Swapping side chains on a minibinder for an anticodon-binding domain

The target is a class I aminoacyl-tRNA synthetase anticodon-binding domain-containing protein from Candidatus Saccharibacteria.

Target sequence: MKVLALAQDRLKMFEDLRGFGYFFAEPEVNLELIDGNKQLKKLSDSERRELLETARHELTKLTGWTPESIQNCLNELLETTSQKPGILFSLIRIAVTWAPFSPQLNDTLALIGRERTLARLQSFLSIN

Starting binder: MSEEAELALEEFEEEGYDEEDFEEFAREIKEYLKYLRSRLEYMSISELERALRFLEIMRRQGGYVSEKEIEELIKLVKEILKRRQ

Every structure and outcome here is computed, and none has been measured in an experiment.

1. What do G16N and Q61L do together? The binder's loop residue Gly16 grazes the target near Pro85 and Gly86, while Gln61, in its third helix, rests against the target's Gln104. Prediction: the modelled interaction gets much weaker. The binder docks differently, with Leu61 against the target's Asp107 and Leu111 and Asn16 still hardly engaged. Either swap could be responsible, and the starting binder remains the template.

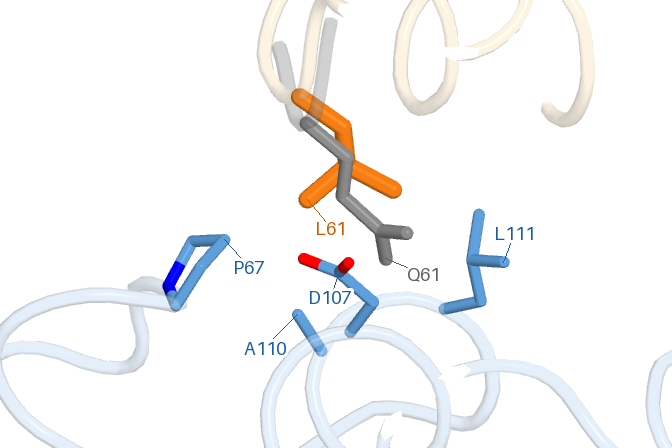
Q61L near the target's Asp107 and Leu111, with the old binder laid onto the new pose, the old side chain gray, the new one orange and target residues blue. Dashes in these pictures mark polar contacts in a single prediction; the text follows the consensus of the predictions, so the two can differ.

2. How about S44W with R50M? Binder Ser44, in a loop, brushes the target's Arg10. Binder Arg50, in the third helix, lies against target residues Phe23, Phe24 and Leu111, hydrogen-bonding to the backbone of Phe23 and Leu111 near the like-charged Arg116. Prediction: binding is essentially unchanged in the model. Trp44 leans on Arg10, and Met50 keeps the nonpolar contacts while shedding both the charge and the hydrogen bonds. Gains and losses may cancel, and neither swap is kept.

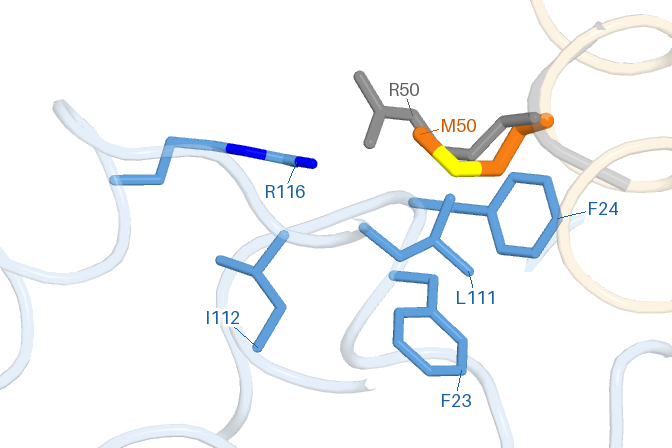
R50M beside the target's Phe23, Phe24, Leu111 and Arg116.

3. What happens with E15G? In the binder's first helix, Glu15 forms a salt bridge with the target's Arg93, touches Gln104, and makes hydrogen bonds to Arg93 and the backbone of Leu105. Prediction: this design is far less likely to bind, by the model. No reliable pose emerges. Glycine removes the carboxylate and can loosen a helix, so this swap probably costs the binder an anchor.

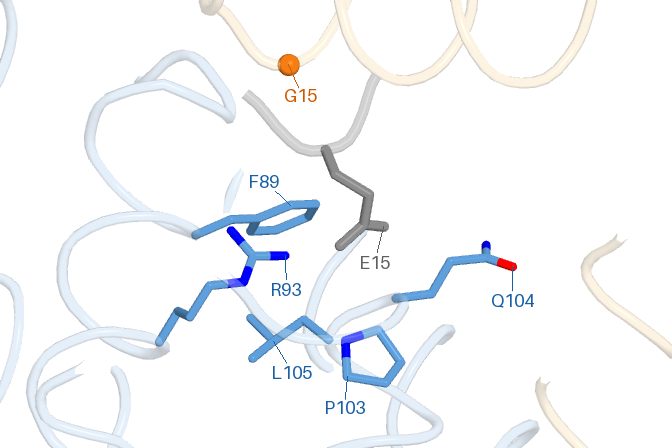
E15G laid onto the template's pose, near the target's Phe89, Arg93, Gln104 and Leu105.

4. What does Q61R do? The binder's Gln61 has only its contact with the target's Gln104. Prediction: the swap is expected to strengthen binding. Arg61 keeps that contact, hydrogen-bonds to the target's Gln104 and Asn106, and forms a salt bridge with Asp107. A long, positive side chain seems well matched to this polar, acidic patch. This design becomes the template.

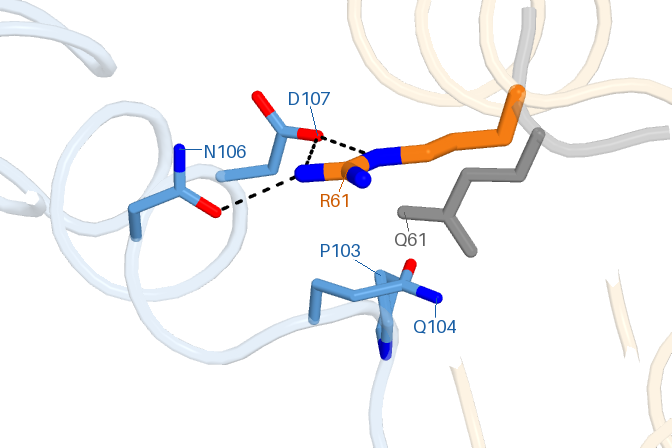
Q61R with the target's Gln104, Asn106 and Asp107.

5. And E11R? Glu11, in the binder's first helix, only skims the target's Gln104. Prediction: the modelled interaction weakens sharply. Arg11 is just as peripheral, but hydrogen bonds disappear between binder Tyr17 and target Pro100, and between binder Arg61 and target Gln104. The charge reversal may disturb its neighbours, though its own contacts don't explain the drop.

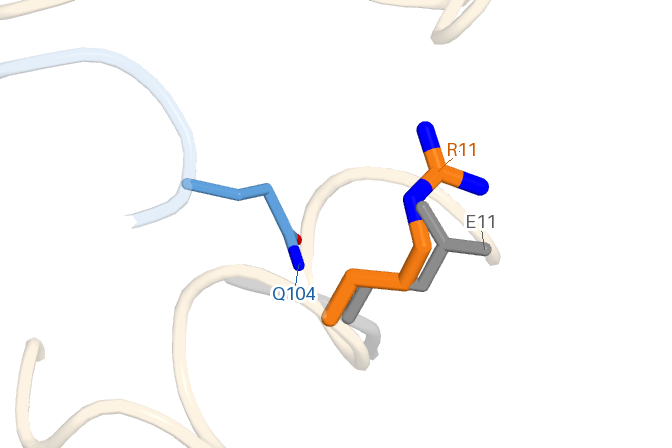
E11R next to the target's Gln104.

6. What comes of pairing Y32F with E47R? Tyr32, in the binder's second helix, sits against the target's Phe20 and Phe24, and Glu47, in the third, also touches Phe24. Prediction: the pair makes a better predicted binder. Phe32 adds the target's Leu17 to its contacts, Arg47 stays against Phe24, and binder Ile29 now meets Phe20. Dropping a hydroxyl plausibly suits this greasy patch, but the two effects can't be separated. Both swaps join the template.

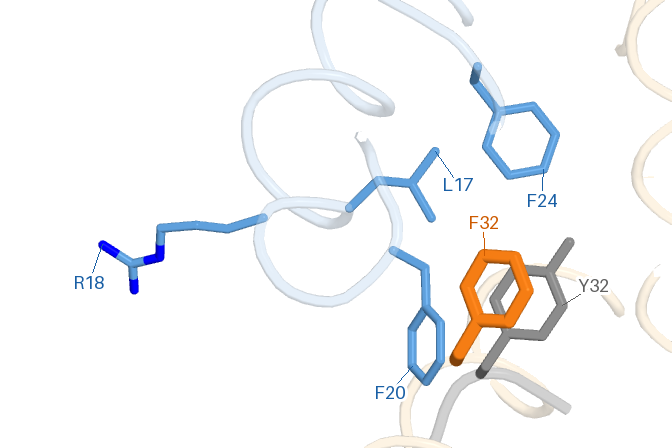
Y32F among the target's Leu17, Phe20 and Phe24.

7. Does A26S make a difference? Ala26, in the binder's second helix, has no lasting contact with the target. Prediction: modelled binding stays about level. Ser26 doesn't reach the target either, and nearby contacts shuffle only a little. A small change away from the interface is apparently tolerated, and the template keeps its alanine.

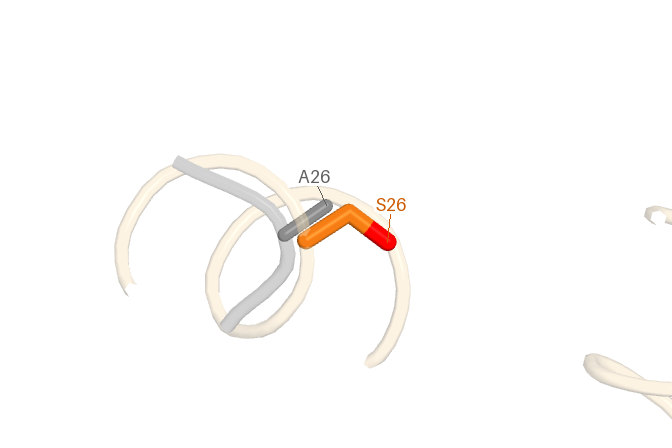
A26S, with no target residue close enough to draw.

8. Where does E28F lead? The binder's Glu28, in the second helix, lies against the target's Phe20 and Phe101. Prediction: binding is expected to weaken greatly. Phe28 retains both contacts and adds the target's Leu17, but binder Tyr17 loses its hydrogen bond to the target's Pro100 backbone. A ring looks like a natural partner for these aromatics, yet its bulk may nudge the neighbouring contacts out of place.

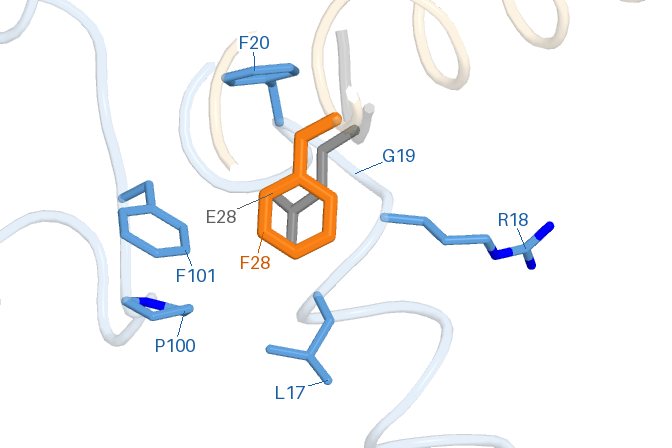
E28F with the target's Leu17, Phe20, Pro100 and Phe101.

9. What about E15D together with R60G? Binder Glu15 pairs with the target's Arg93, bonds to the Leu105 backbone and touches Phe89 and Gln104. Binder Arg60, in the third helix, forms a salt bridge with the target's Asp107. Prediction: the result is a much poorer predicted binder. Asp15 keeps the polar links but no longer reaches Phe89, while Gly60 loses the salt bridge. Shorter reach, the missing charge pair or a floppier helix could each contribute.

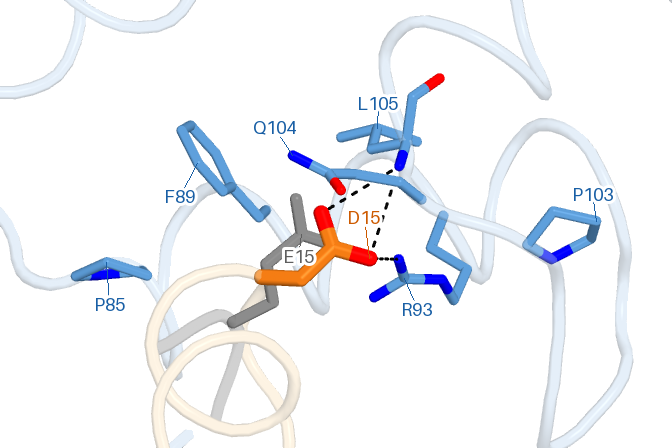
E15D near the target's Phe89, Arg93, Gln104 and Leu105.

10. How does R61I fare? The binder's Arg61 touches the target's Gln104, hydrogen-bonds to Asn106 and pairs with Asp107. Prediction: the modelled interaction gets weaker. Ile61 makes only glancing contact with Gln104 and Asp107. It offers neither a charge nor side-chain hydrogen bonds, which supports the idea that arginine's polar tip is what counts here.

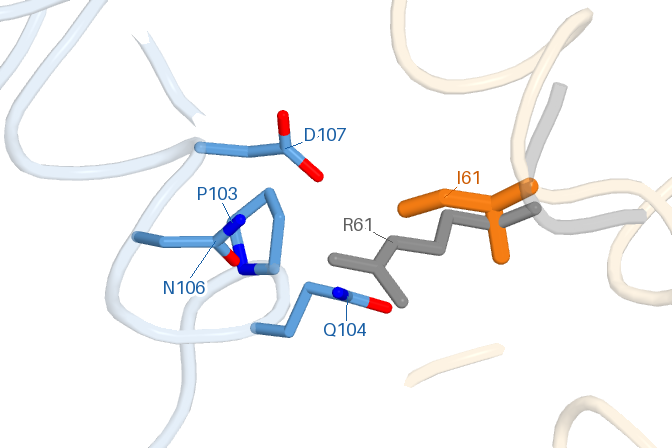
R61I beside the target's Gln104, Asn106 and Asp107.

11. What does F12Y change? In the template, Phe12 of the binder's first helix lightly brushes the target's Phe101, Ser102 and Gln104. Prediction: the design becomes much less likely to bind, by the model. Tyr12 gains a hydrogen bond to the target's Ser102 backbone, but binder Glu28 loses touch with Phe101. Making room for the hydroxyl may cost more than the new bond repays.

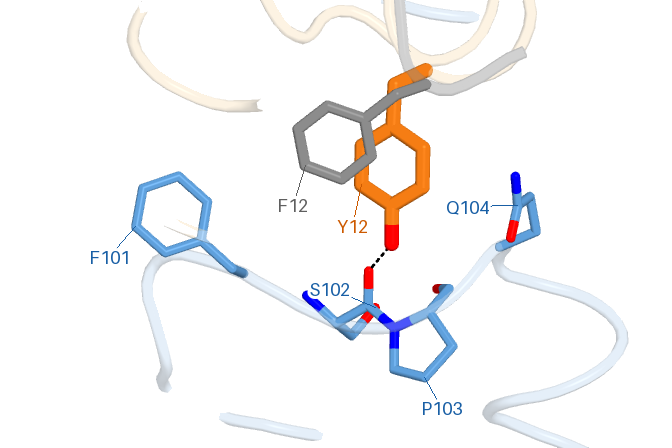
F12Y alongside the target's Phe101, Ser102 and Gln104.

12. And F12L at the same position? Again the starting point is binder Phe12, at the fringe of the target's loop around Phe101. Prediction: this swap is expected to weaken binding severely. Leu12 makes no persistent target contact, and binder Glu28 again parts from Phe101. Since both a larger and a smaller residue fare badly, phenylalanine's shape may help hold the binder's own surface in position.

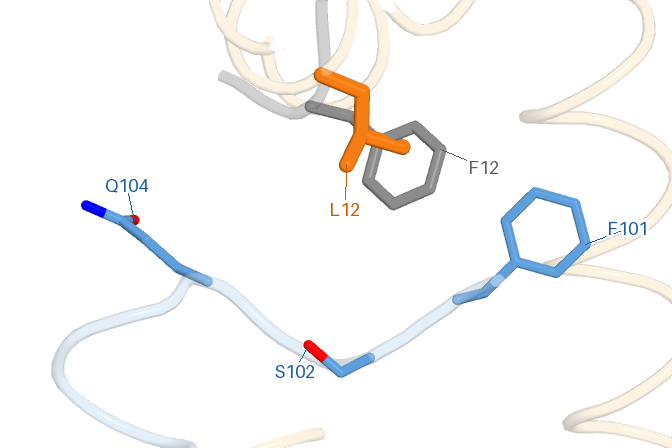
F12L near the target's Phe101, Ser102 and Gln104.

13. What follows from F32Q plus R53E? Binder Phe32 nestles against the target's Leu17, Phe20 and Phe24. Binder Arg53, in the third helix, touches the target's Leu111 and hydrogen-bonds to the Ala110 backbone. Prediction: the modelled interaction is far weaker. Gln32 touches Arg18 and Phe20 but leaves Leu17 and Phe24, and Glu53 keeps Leu111 without the hydrogen bond. Glutamine covers a greasy patch poorly and glutamate cannot donate to a backbone carbonyl, so both may hurt.

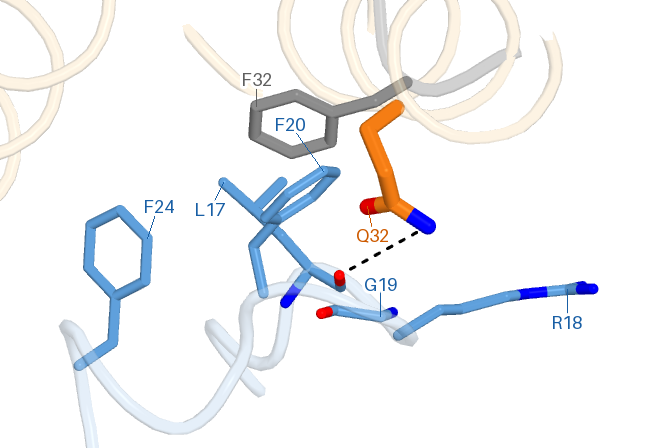
F32Q with the target's Leu17, Arg18, Phe20 and Phe24.

14. How do E15Q and R50Q play out? Binder Glu15 holds its salt bridge to the target's Arg93. Binder Arg50 touches the target's Phe24 and bonds to the backbone of Phe23 and Leu111. Prediction: the model finds this design far less likely to bind. It settles on no dependable pose. Gln15 has glutamate's length without its charge, and the similar result with glycine makes the lost salt bridge a suspect, though Gln50 may share the blame.

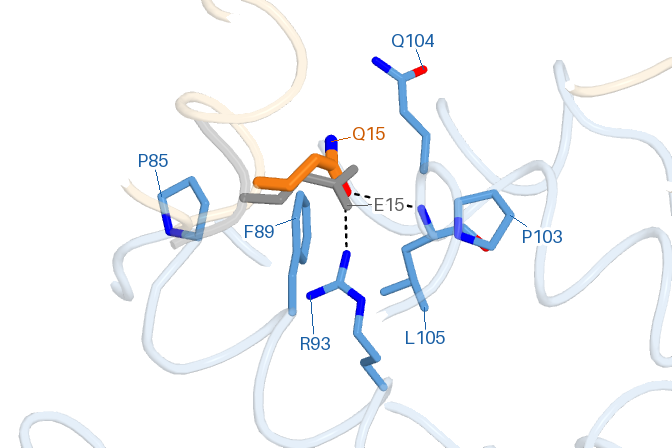
E15Q near the target's Phe89, Arg93, Gln104 and Leu105.

15. What is the effect of M58Y? Met58, in the binder's third helix, rests on the target's Pro103. Prediction: a large loss of modelled binding. Tyr58 still meets Pro103, and binder Phe54 even gains contact with the target's Leu111, so the contacts leave the result unexplained. A rigid ring may simply fit less comfortably than flexible methionine.

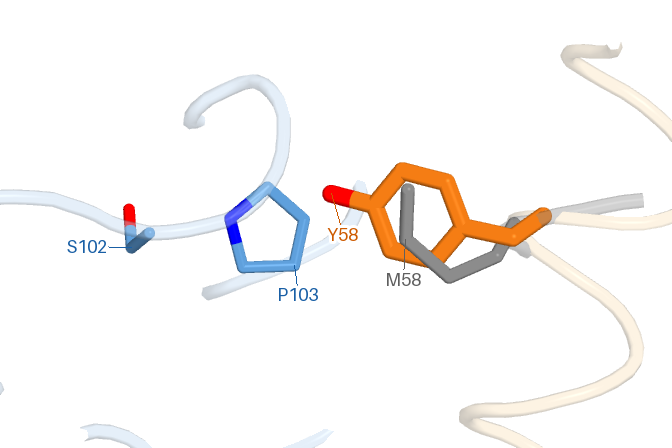
M58Y beside the target's Ser102 and Pro103.

16. What about M43K combined with A51E? In the template, the binder's loop residue Met43 makes no regular target contact, while Ala51, in the third helix, touches the target's Phe24. Prediction: together they make a far poorer predicted binder. Lys43 stays clear of the target and Glu51 still meets Phe24, but binder Arg53 loses its bond to the target's Ala110. Crowding a charge against the aromatic ring could be costly, as could losing methionine's packing within the binder.

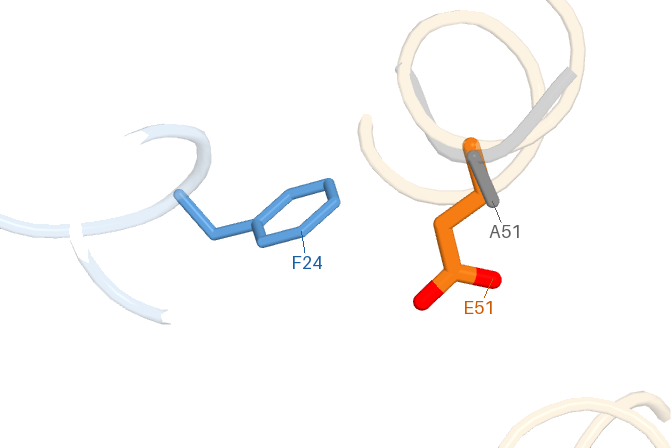
A51E next to the target's Phe24.

17. What happens with Y17Q? Tyr17, in the loop after the binder's first helix, lies against the target's Arg93 and Phe101 and hydrogen-bonds to Arg93 and the Pro100 backbone. Prediction: the swap is expected to weaken binding drastically. The pose shifts, leaving Gln17 without a stable target contact. Glutamine can form hydrogen bonds, but it probably lacks the reach and flat surface this site needs.

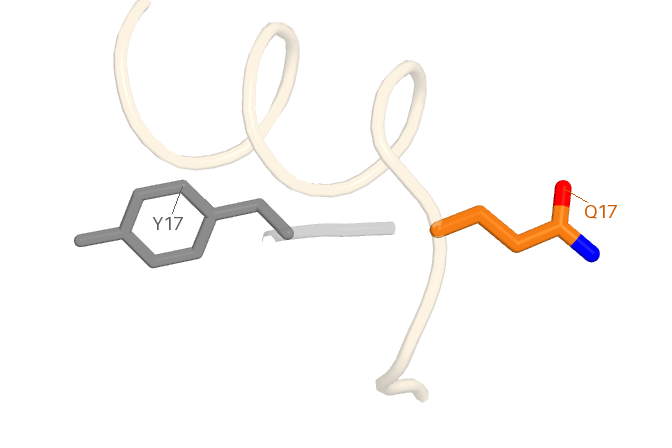
Y17Q, with the old binder laid onto the new pose and no target residue close enough to draw.

18. How do Y17I and R61L fare together? Binder Tyr17 engages the target's Arg93, Pro100 and Phe101, and binder Arg61 engages Gln104, Asn106 and Asp107. Prediction: binding becomes far less likely, by the model. No trustworthy pose is found. Both swaps strip out hydrogen-bonding groups, and earlier single swaps away from Tyr17 and Arg61 suggest that each loss matters.

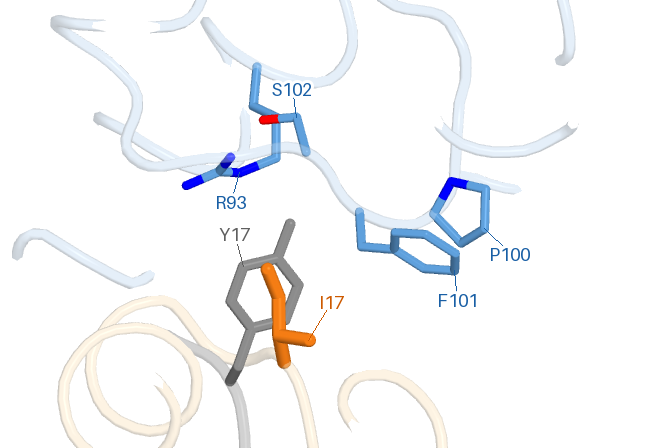
Y17I near the target's Arg93, Pro100 and Phe101.

19. What do R39H and R50I do? Arg39, in the binder's second helix, grazes the target's Asp9. Binder Arg50 touches the target's Phe24 and bonds to the Phe23 and Leu111 backbone, close to the positive Arg116. Prediction: the modelled interaction gets stronger. His39 makes no consistent target contact, while Ile50 fits against both Phe23 and Phe24. Nonpolar packing without charge repulsion may help, but methionine offered that in design 2, alongside Trp44, for no net gain. Isoleucine's shape or His39 may therefore matter, and both swaps are kept.

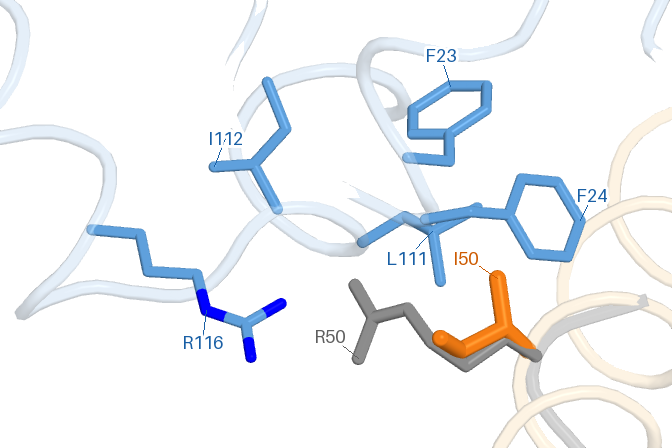
R50I beside the target's Phe23, Phe24, Leu111 and Arg116.

Design 19 is the best overall. It carries Y32F, R39H, E47R, R50I and Q61R, and is a far better predicted binder than the starting sequence, with a confidently modelled interface.

Final binder: MSEEAELALEEFEEEGYDEEDFEEFAREIKEFLKYLRSHLEYMSISRLEIALRFLEIMRRRGGYVSEKEIEELIKLVKEILKRRQ

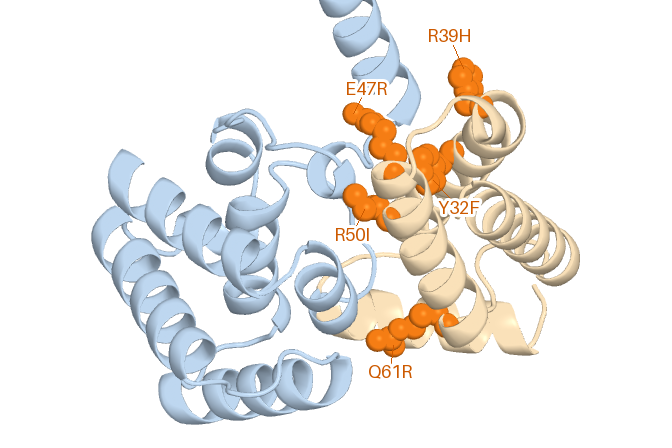
The final complex, with the target pale blue, the binder pale orange and side chains that differ from the start shown as orange spheres.

The predictions favor a binder that pairs precise polar contacts with broad nonpolar ones. At the target's Arg93, they favor glutamate at binder position 15 and tyrosine at 17, whose ring also lies against the target's Phe101. At the target's Gln104, Asn106 and Asp107, they favor arginine at binder position 61. Binder Arg60 also pairs with Asp107, and Arg53 bonds to the target's Ala110 backbone, although neither was changed on its own.

The target's Leu17, Phe20, Phe23, Phe24 and Pro103 form the nonpolar side of the site. The favored design covers them with binder Phe25, Phe32, Ile50, Phe54 and Met58, though Phe32 and Ile50 each arrived with a partner swap.

The predictions argue against removing the acid at binder position 15, replacing Tyr17, putting a nonpolar residue at 61 or turning Glu11 into arginine. They also disfavor aromatic rings at 28 and 58, and either tyrosine or leucine in place of Phe12. On this target, an added contact is no promise of stronger predicted binding, especially when it unsettles those already in place.